# Nanobody substitutions against the ribosomal silencing factor RsfS

The surface in question on RsfS, the ribosomal silencing factor from Actinomycetota, is a stretch of β-sheet with an adjoining loop and helix. The strands carry a mixture of aromatic, aliphatic and charged side chains, while the loop and helix add leucines and a tryptophan.

Target sequence: MPATEHATRLTLAAARAAADKKAEHLAAIDVSERLGLTDVFLLASGSNDRHVHAIVDAVDEAMHGAGVKRRTREGFADAHWVLVDYGDVVVHVLQNEDREFYSLERLWKDCPAVELPADLTQPDGPKEDEGGGREDAAS

Starting nanobody: QLQLVESGGGLVQAGGSLRLSCTASGSTYNMGWFRQGPGKEREFVAYISRGGGFKYYADSVKGRFTISRDNAKNTLYLQMNSLKSEDTAVYYCAASDVPIFFYFDVWGKGTRVTVSS

Structure prediction before any mutation:
């Protein structure tokens, strides 16, 4: 069974808040059929303690604004691995050094992805190669 | 390589109790229990985070099963009360040494639980 529309809307709100704080490697996984206890896992990464804290705080503010209270949080002080339970959505924020070698394909093998809008899944790399000046000398 | 060894399985009457243990050869982040009943796919039973603040249960066992862990002993437990014939399965311990929530990449060989009516 796919995740509910409510869980999907909460996931998008949390993902946008994380993206606004420049979270990296955003991914959402529909775990509703596998677990039956929550619908979606949202995954995000930050570069250091302060970045992880900013992402977590932004997500918490967005979820509060959507009318959803945090049920529990673990790992915030250490900021290497922060889990936040919002019921239908569980948010996972790690530092990049802790996430780099984890195989998200293993999780996705058994569970479908929740599609995030393309503007939230940040491409890494410059886009200006096409937009450079067109000063080609006549050949 | 991280290794997991389950123990505590056996035959028990419906309504009875049983406690499973799983000893890991080293430190872990995620730990959990899965089970596979006759003719069924493997299904999630219970999850516990490294800090123990996150505990999750499948709806079918909620209120009857309690997951816990002792990190000093690298040991995971599953207390199973009010057992039903539907709980008959091979129970697998699962773990990971990486912090991705609900990610498991090491599995034990399982311990059999049979619940007779």
């Amino acid at each position: 069974m796919p995740a509910t529309e409510h869980a999907t809307r909460l996931t998008l709100a949390a993902a946008r808040a994380a993206a606004d704080k420049k979270a990296e490697h955003l991914a959402a996984i529909d775990v509703s059929e596998r677990l039956g206890l929550t619908d979606v896992f949202l995954l995000a990464s930050g570069s250091n303690d302060r970045h992880v804290h900013a992402i977590v705080d932004a997500v918490d503010e967005a979820m509060h604004g959507a009318g959803v209270k945090r049920r529990t949080r673990e790992g915030f002080a250490d900021a290497h691995w922060v889990l936040v339970d919002y019921g239908d959505v569980v948010v996972h924020v790690l530092q990049n050094e802790d996430r780099e070698f984890y195989s998200l394909e293993r999780l996705w093998k058994d569970c479908p992805a929740v599609e995030l809008p393309a503007d939230l899944t940040q491409p890494d790399g410059p886009k200006e190669d096409e937009g450079g000046g067109r000063e080609d000398a006549a050949s | 390589q991280l290794q997991l060894v389950e123990s505590g399985g056996g035959l028990v009457q419906a309504g009875g109790s049983l406690r499973l243990s799983c000893t890991a050869s080293g430190s872990t982040y995620n730990m959990g229990w899965f089970r596979q009943g006759p003719g069924k796919e493997r299904e999630f039973v219970a999850y516990i985070s490294r800090g123990g603040g996150f505990k999750y249960y499948a709806d079918s066992v909620k209120g009857r099963f309690t997951i816990s862990r002792d990190n000093a002993k690298n040991t995971l437990y599953l207390q199973m009360n009010s057992l039903k014939s539907e709980d008959t399965a091979v129970y697998y311990c699962a773990a990971s040494d990486v912090p991705i929530f609900f990610y498991f990449d090491v599995w034990g060989k399982g311990t059999r639980v049979t619940v007779s009516s």

All structures and binding outcomes here come from computational predictions, not measurements. Numbering runs sequentially along each chain, without an antibody scheme. Substitutions are always in the nanobody, and each variant is compared with the template, meaning the best design so far. The first template is the starting nanobody, which cannot be placed reliably on RsfS.

## 1. S49→D and V98→L

With S49→D and V98→L, predicted binding is weaker. One adds a negative charge and the other lengthens a hydrophobic side chain, but neither design docks reliably enough for contacts to explain the loss.

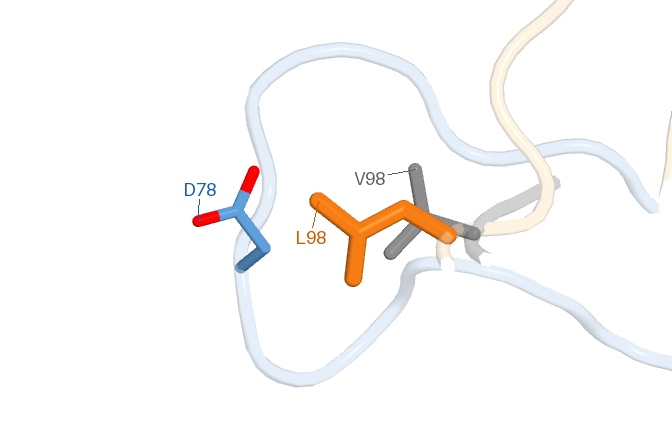
V98→L near target D78, with the old binder overlaid on the new pose (old side chain gray, new orange, target residues blue). Throughout, dashed lines are the polar contacts of just the one model drawn; the text counts only contacts that most of the models share.

## 2. R50→K and F102→G

The pair R50→K and F102→G underperforms in silico. Lysine keeps the positive charge, whereas glycine removes an aromatic ring and loosens the backbone. Both poses are uncertain, so the cause stays open.

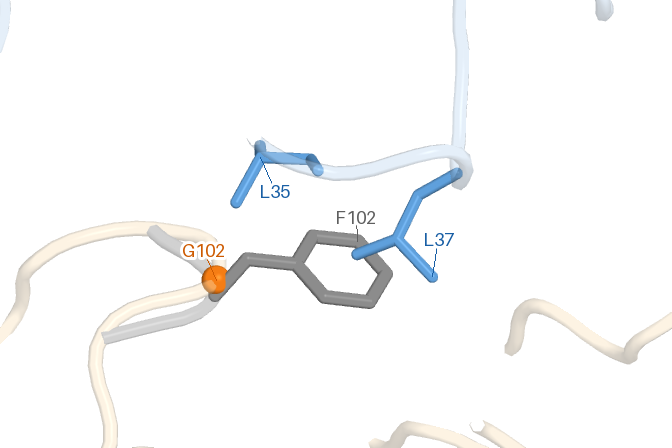
F102→G near target L35 and L37, with the old binder overlaid on the new pose.

## 3. I100→L

I100→L leaves predicted binding about the same. Moving the branch point preserves size and hydrophobicity, and the placement remains unresolved. The template keeps isoleucine.

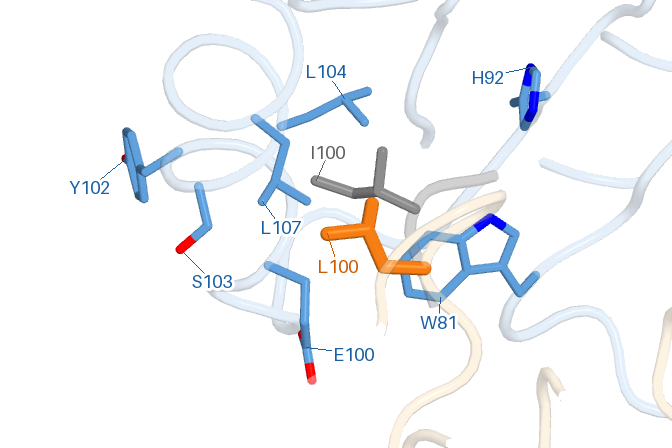
I100→L among target residues including W81, H92 and L104.

## 4. G51→K and F101→Y

Combining G51→K with F101→Y weakens the modelled interaction. The variant gains a long cationic side chain and a ring hydroxyl, with no trustworthy pose to show which matters.

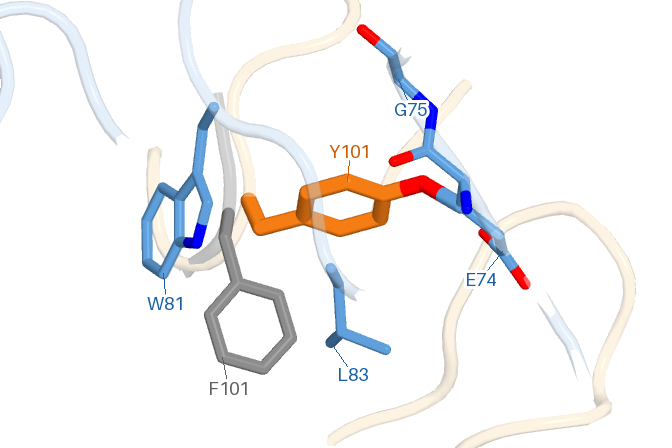
F101→Y near target E74, W81 and L83, with the old binder overlaid on the new pose.

## 5. R50→L and V98→T

R50→L with V98→T is disfavored by the calculation. Nanobody position 50 loses its charge and position 98 becomes more polar. Again, there are no dependable contacts to interpret.

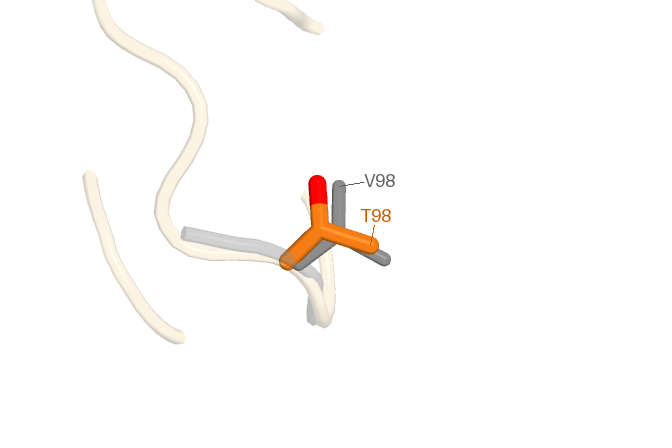
V98→T, with the old binder overlaid on the new pose.

## 6. F101→Y

The variant carrying F101→Y alone is predicted to bind more weakly. The hydroxyl is therefore unfavorable here even without G51→K, although the uncertain docking cannot show why.

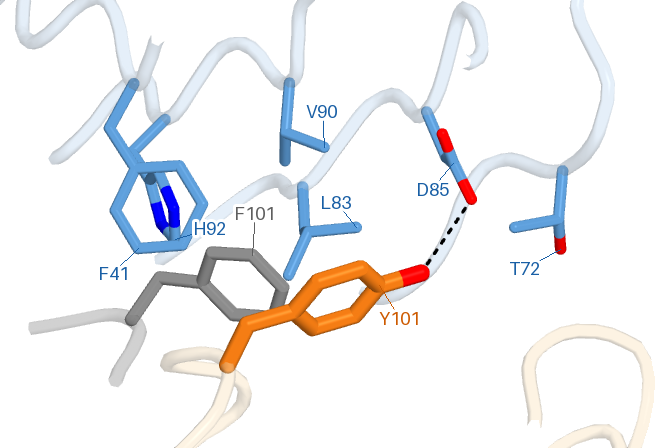
F101→Y near target F41, L83, D85 and V90.

## 7. I100→F

The I100→F variant is predicted to bind more tightly and becomes the template. A credible pose now emerges, with the ring against target F41, L43, W81 and H92 on the strands and L104, L107 and W108 on the helix. Since leucine makes no real difference, a broad, flat ring probably fills this largely hydrophobic pocket better than a branched aliphatic chain.

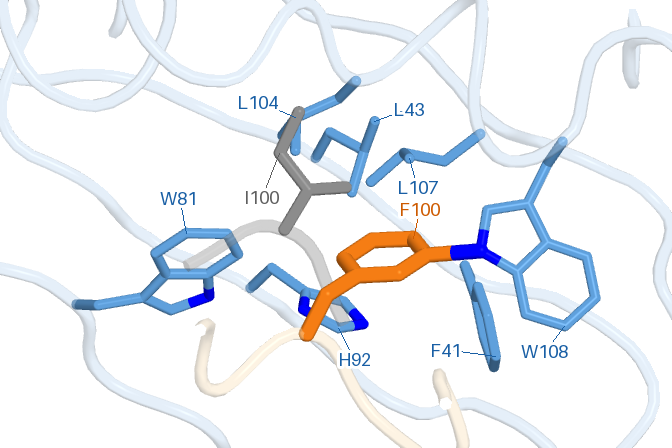
I100→F among target F41, L43, W81, H92, L104, L107 and W108.

## 8. S49→R and F102→N

After S49→R and F102→N, predicted binding is much weaker. In the template, nanobody S49 hydrogen-bonds to target E74, and nanobody F102 rests on the target's loop residues L35 and L37. The variant has no reliable placement. Arginine may be too bulky and asparagine too polar, but their effects cannot be separated.

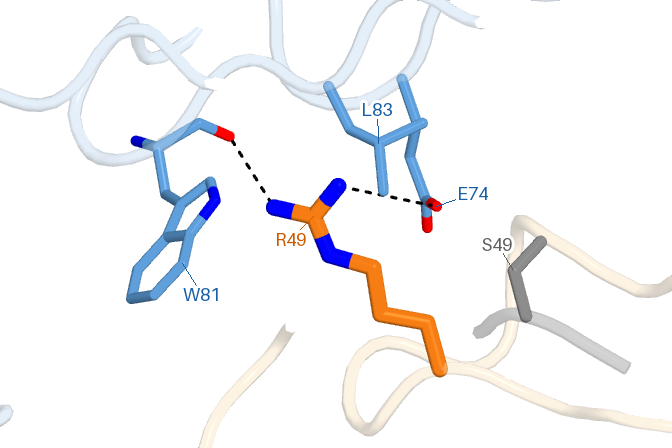
S49→R near target E74, W81 and L83.

## 9. V98→L and F100→G

The modelled interaction, given V98→L and F100→G, gets far weaker. Nanobody V98 only grazes target W81, whereas F100 fills the pocket between sheet and helix. Emptying that pocket is the likelier reason the pose becomes uncertain, though leucine may contribute.

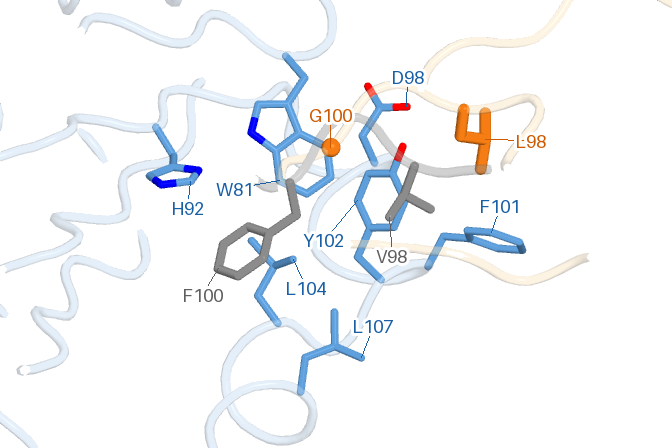
F100→G and V98→L near target W81, H92, Y102 and L104.

## 10. Y56→I and F102→E

Y56→I plus F102→E is strongly disfavored by the calculation. Nanobody Y56 lies against target L37 and hydrogen-bonds to target D85, a bond that isoleucine's side chain cannot make. Glutamate would bring a charge to target L35 and L37. Either could explain why the variant no longer docks convincingly.

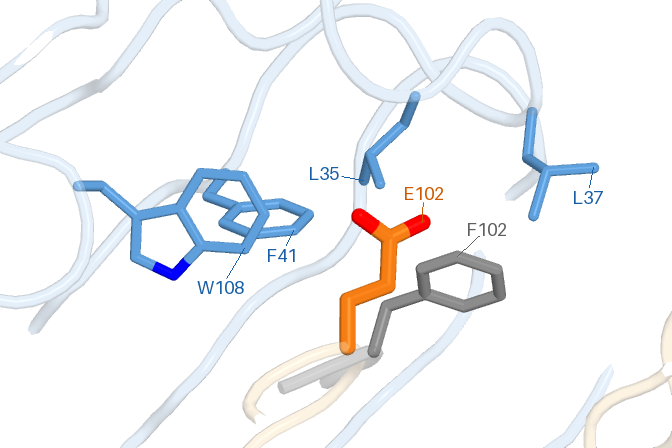
F102→E near target L35, L37, F41 and W108, with the variant overlaid on the earlier pose.

## 11. G53→S and V98→I

With G53→S and V98→I, predicted binding is much stronger, and both enter the template. Serine keeps the backbone hydrogen bond to target E74 and adds further hydrogen bonding and packing with that glutamate. Isoleucine settles against target W81 and Y102, where valine only brushes W81. Nanobody F54 also gains contact with target R73. Both small extensions plausibly close gaps, so neither takes sole credit.

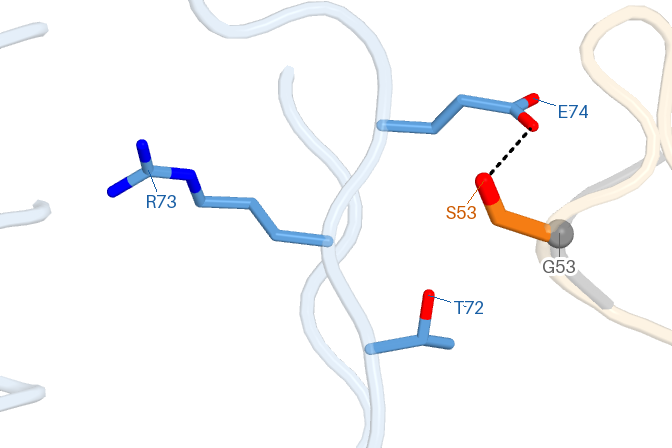
G53→S beside target T72, R73 and E74.

## 12. S49→N and Y103→M

The S49→N and Y103→M variant underperforms badly in silico. The template uses S49 to hydrogen-bond with target E74 and Y103 to cover target L107 on the helix, while the variant's pose is unresolved. A longer amide may misalign the bond, or flexible methionine may replace the ring poorly.

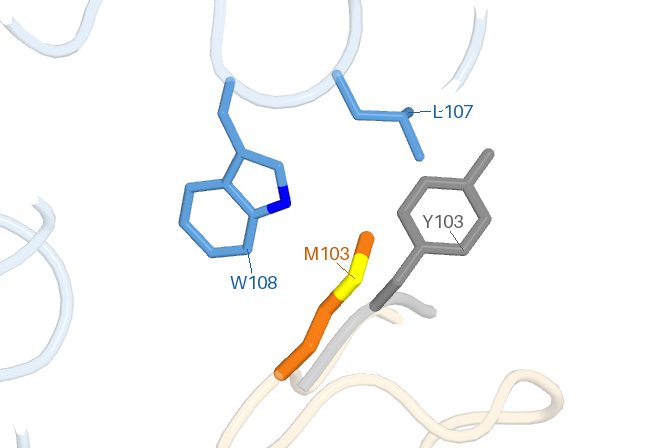
Y103→M beside target L107 and W108.

## 13. F100→V

F100→V makes the modelled interaction much weaker. Valine still reaches target W81 and L104 but loses F41, L43, H92 and W108. Nanobody I98 also loses its packing against target W81. This single substitution suggests that the ring both fills the pocket and positions the neighboring loop residues.

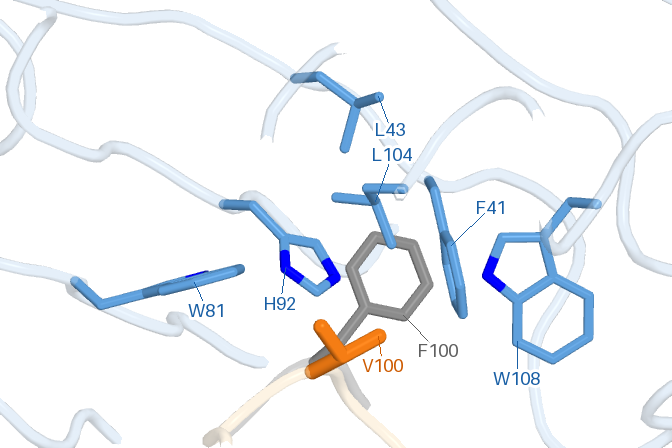
F100→V among target F41, L43, W81, H92, L104 and W108.

## 14. Y56→T and F100→L

A variant with Y56→T and F100→L is predicted to bind far more weakly. Its placement is doubtful. Threonine is probably too short to reach target L37 and D85 as tyrosine does, and leucine lacks the flat face that phenylalanine offers the pocket. Their shares of the loss are unknown.

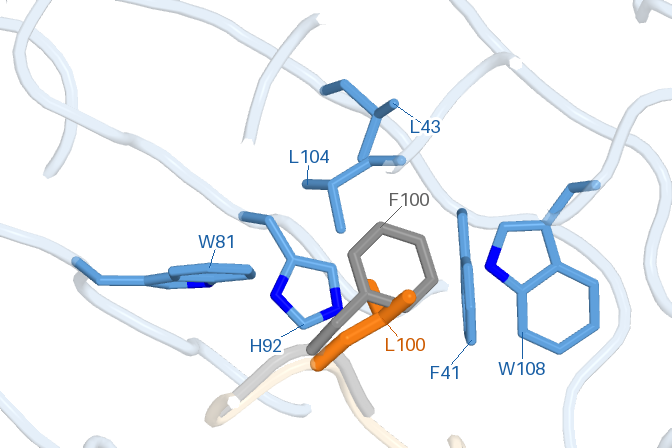
F100→L among target residues including F41, W81 and W108.

## 15. F101→L

F101→L is heavily disfavored by the calculation. The template's ring lies on target F41, L83 and V90 in the sheet, and leucine leaves no dependable pose. Hydrophobicity alone seems insufficient. Together with the earlier tyrosine result, this points to a preference for an unsubstituted phenyl ring.

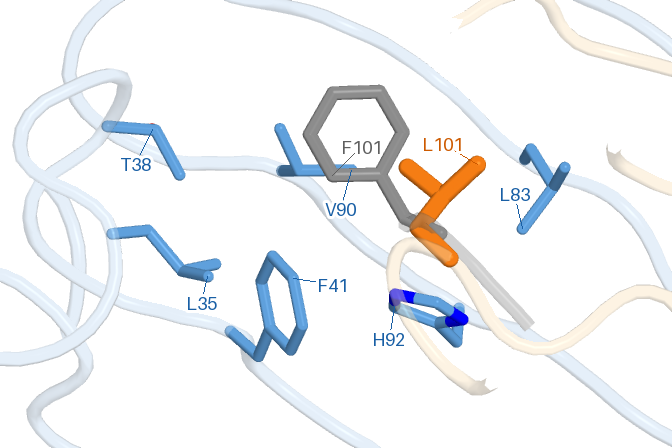
F101→L near target F41, L83, V90 and H92.

## 16. S53→M and F54→Y

S53→M together with F54→Y sharply weakens predicted binding. In the template, S53 hydrogen-bonds to target E74, while F54 spans target T72, R73, E74, L83, V84 and D85. Methionine removes a hydroxyl and tyrosine adds one where space may be tight, so either might account for the now uncertain docking.

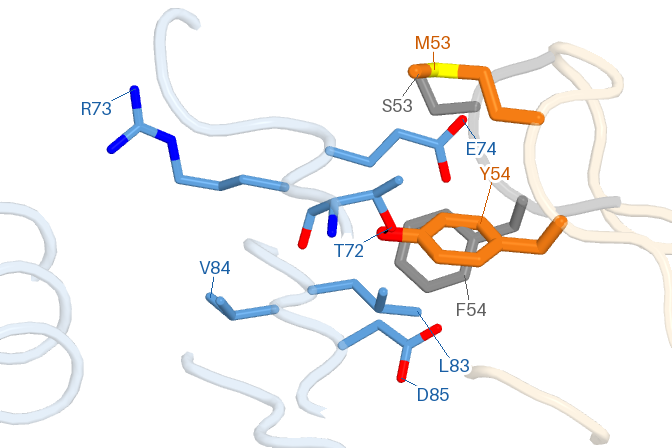
S53→M and F54→Y near target T72, E74, L83 and D85.

## 17. F54→E and F100→Y

With F54→E and F100→Y, the modelled interaction gets much weaker. No credible pose remains. Glutamate would replace a well-packed ring with a negative charge near target E74 and D85, while tyrosine would add a hydroxyl to the mostly hydrophobic pocket. Both are plausible penalties, but neither is isolated.

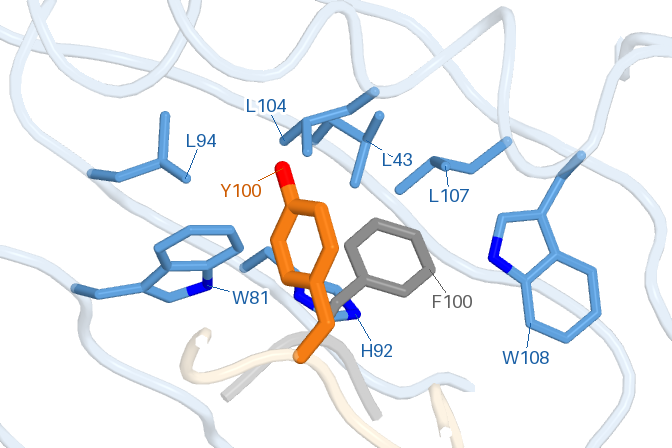
F100→Y near target L43, W81, H92 and W108, with the variant overlaid on the earlier pose.

## 18. G52→A and K55→I

G52→A with K55→I outperforms the template in silico, and both are kept. Glycine's backbone hydrogen bond to target E74 gives way to a glancing contact from alanine. Neither lysine nor isoleucine at nanobody position 55 touches the target consistently, so these contacts do not explain the gain.

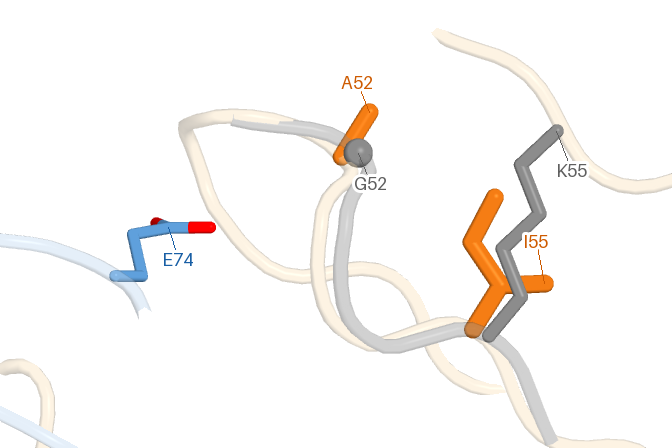
G52→A and K55→I with target E74.

## The resulting design and what RsfS asks of a binder

The best design overall is variant 18, carrying G52→A, G53→S, K55→I, V98→I and I100→F. Its predicted binding is much stronger than that of the starting nanobody, although confidence in the modelled interface is only moderate.

Final nanobody: QLQLVESGGGLVQAGGSLRLSCTASGSTYNMGWFRQGPGKEREFVAYISRGASFIYYADSVKGRFTISRDNAKNTLYLQMNSLKSEDTAVYYCAASDIPFFFYFDVWGKGTRVTVSS

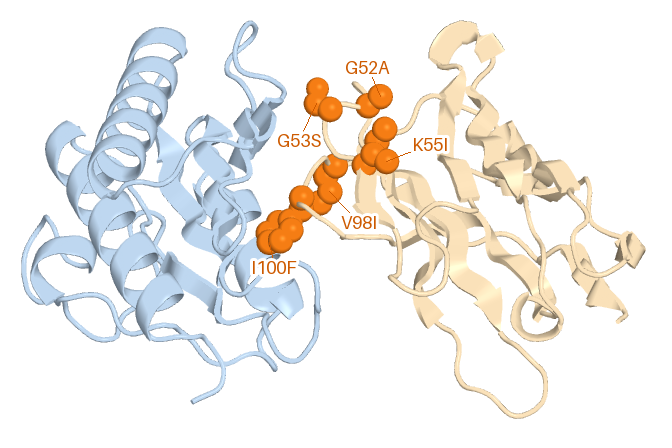
The whole final complex, with RsfS pale blue, the nanobody pale orange and side chains that differ from the start as orange spheres.

The predictions favor a hydrophobic CDR3, the nanobody's third binding loop, centered on two phenylalanines. F100 sits between the target's sheet and helix, and F101 lies on target F41 and V90. These positions have the clearest support from single substitutions. Around them, nanobody I98 and P99 meet target W81, F102 covers target L35 and L37, and Y103 contacts target L107.

In CDR2, the second binding loop, the predictions favor compact hydrogen-bonding groups around target E74, supplied by nanobody S49, S53 and the backbone of R50 and G51. The S53 backbone also bonds to target T72. Nearby, nanobody F54 lays a ring across the strands, and Y56 combines packing against target L37 with a hydrogen bond to D85. Nanobody A52 and I55 are favored as a pair, for reasons that remain unclear.

The clearest things to avoid, by these calculations, are aliphatic replacements for nanobody F100 and leucine or tyrosine at 101. Paired substitutions argue more tentatively against enlarging the serines at 49 and 53, or giving up the rings at 54, 56, 102 and 103, especially for acidic side chains beside the target's carboxylates or loop leucines.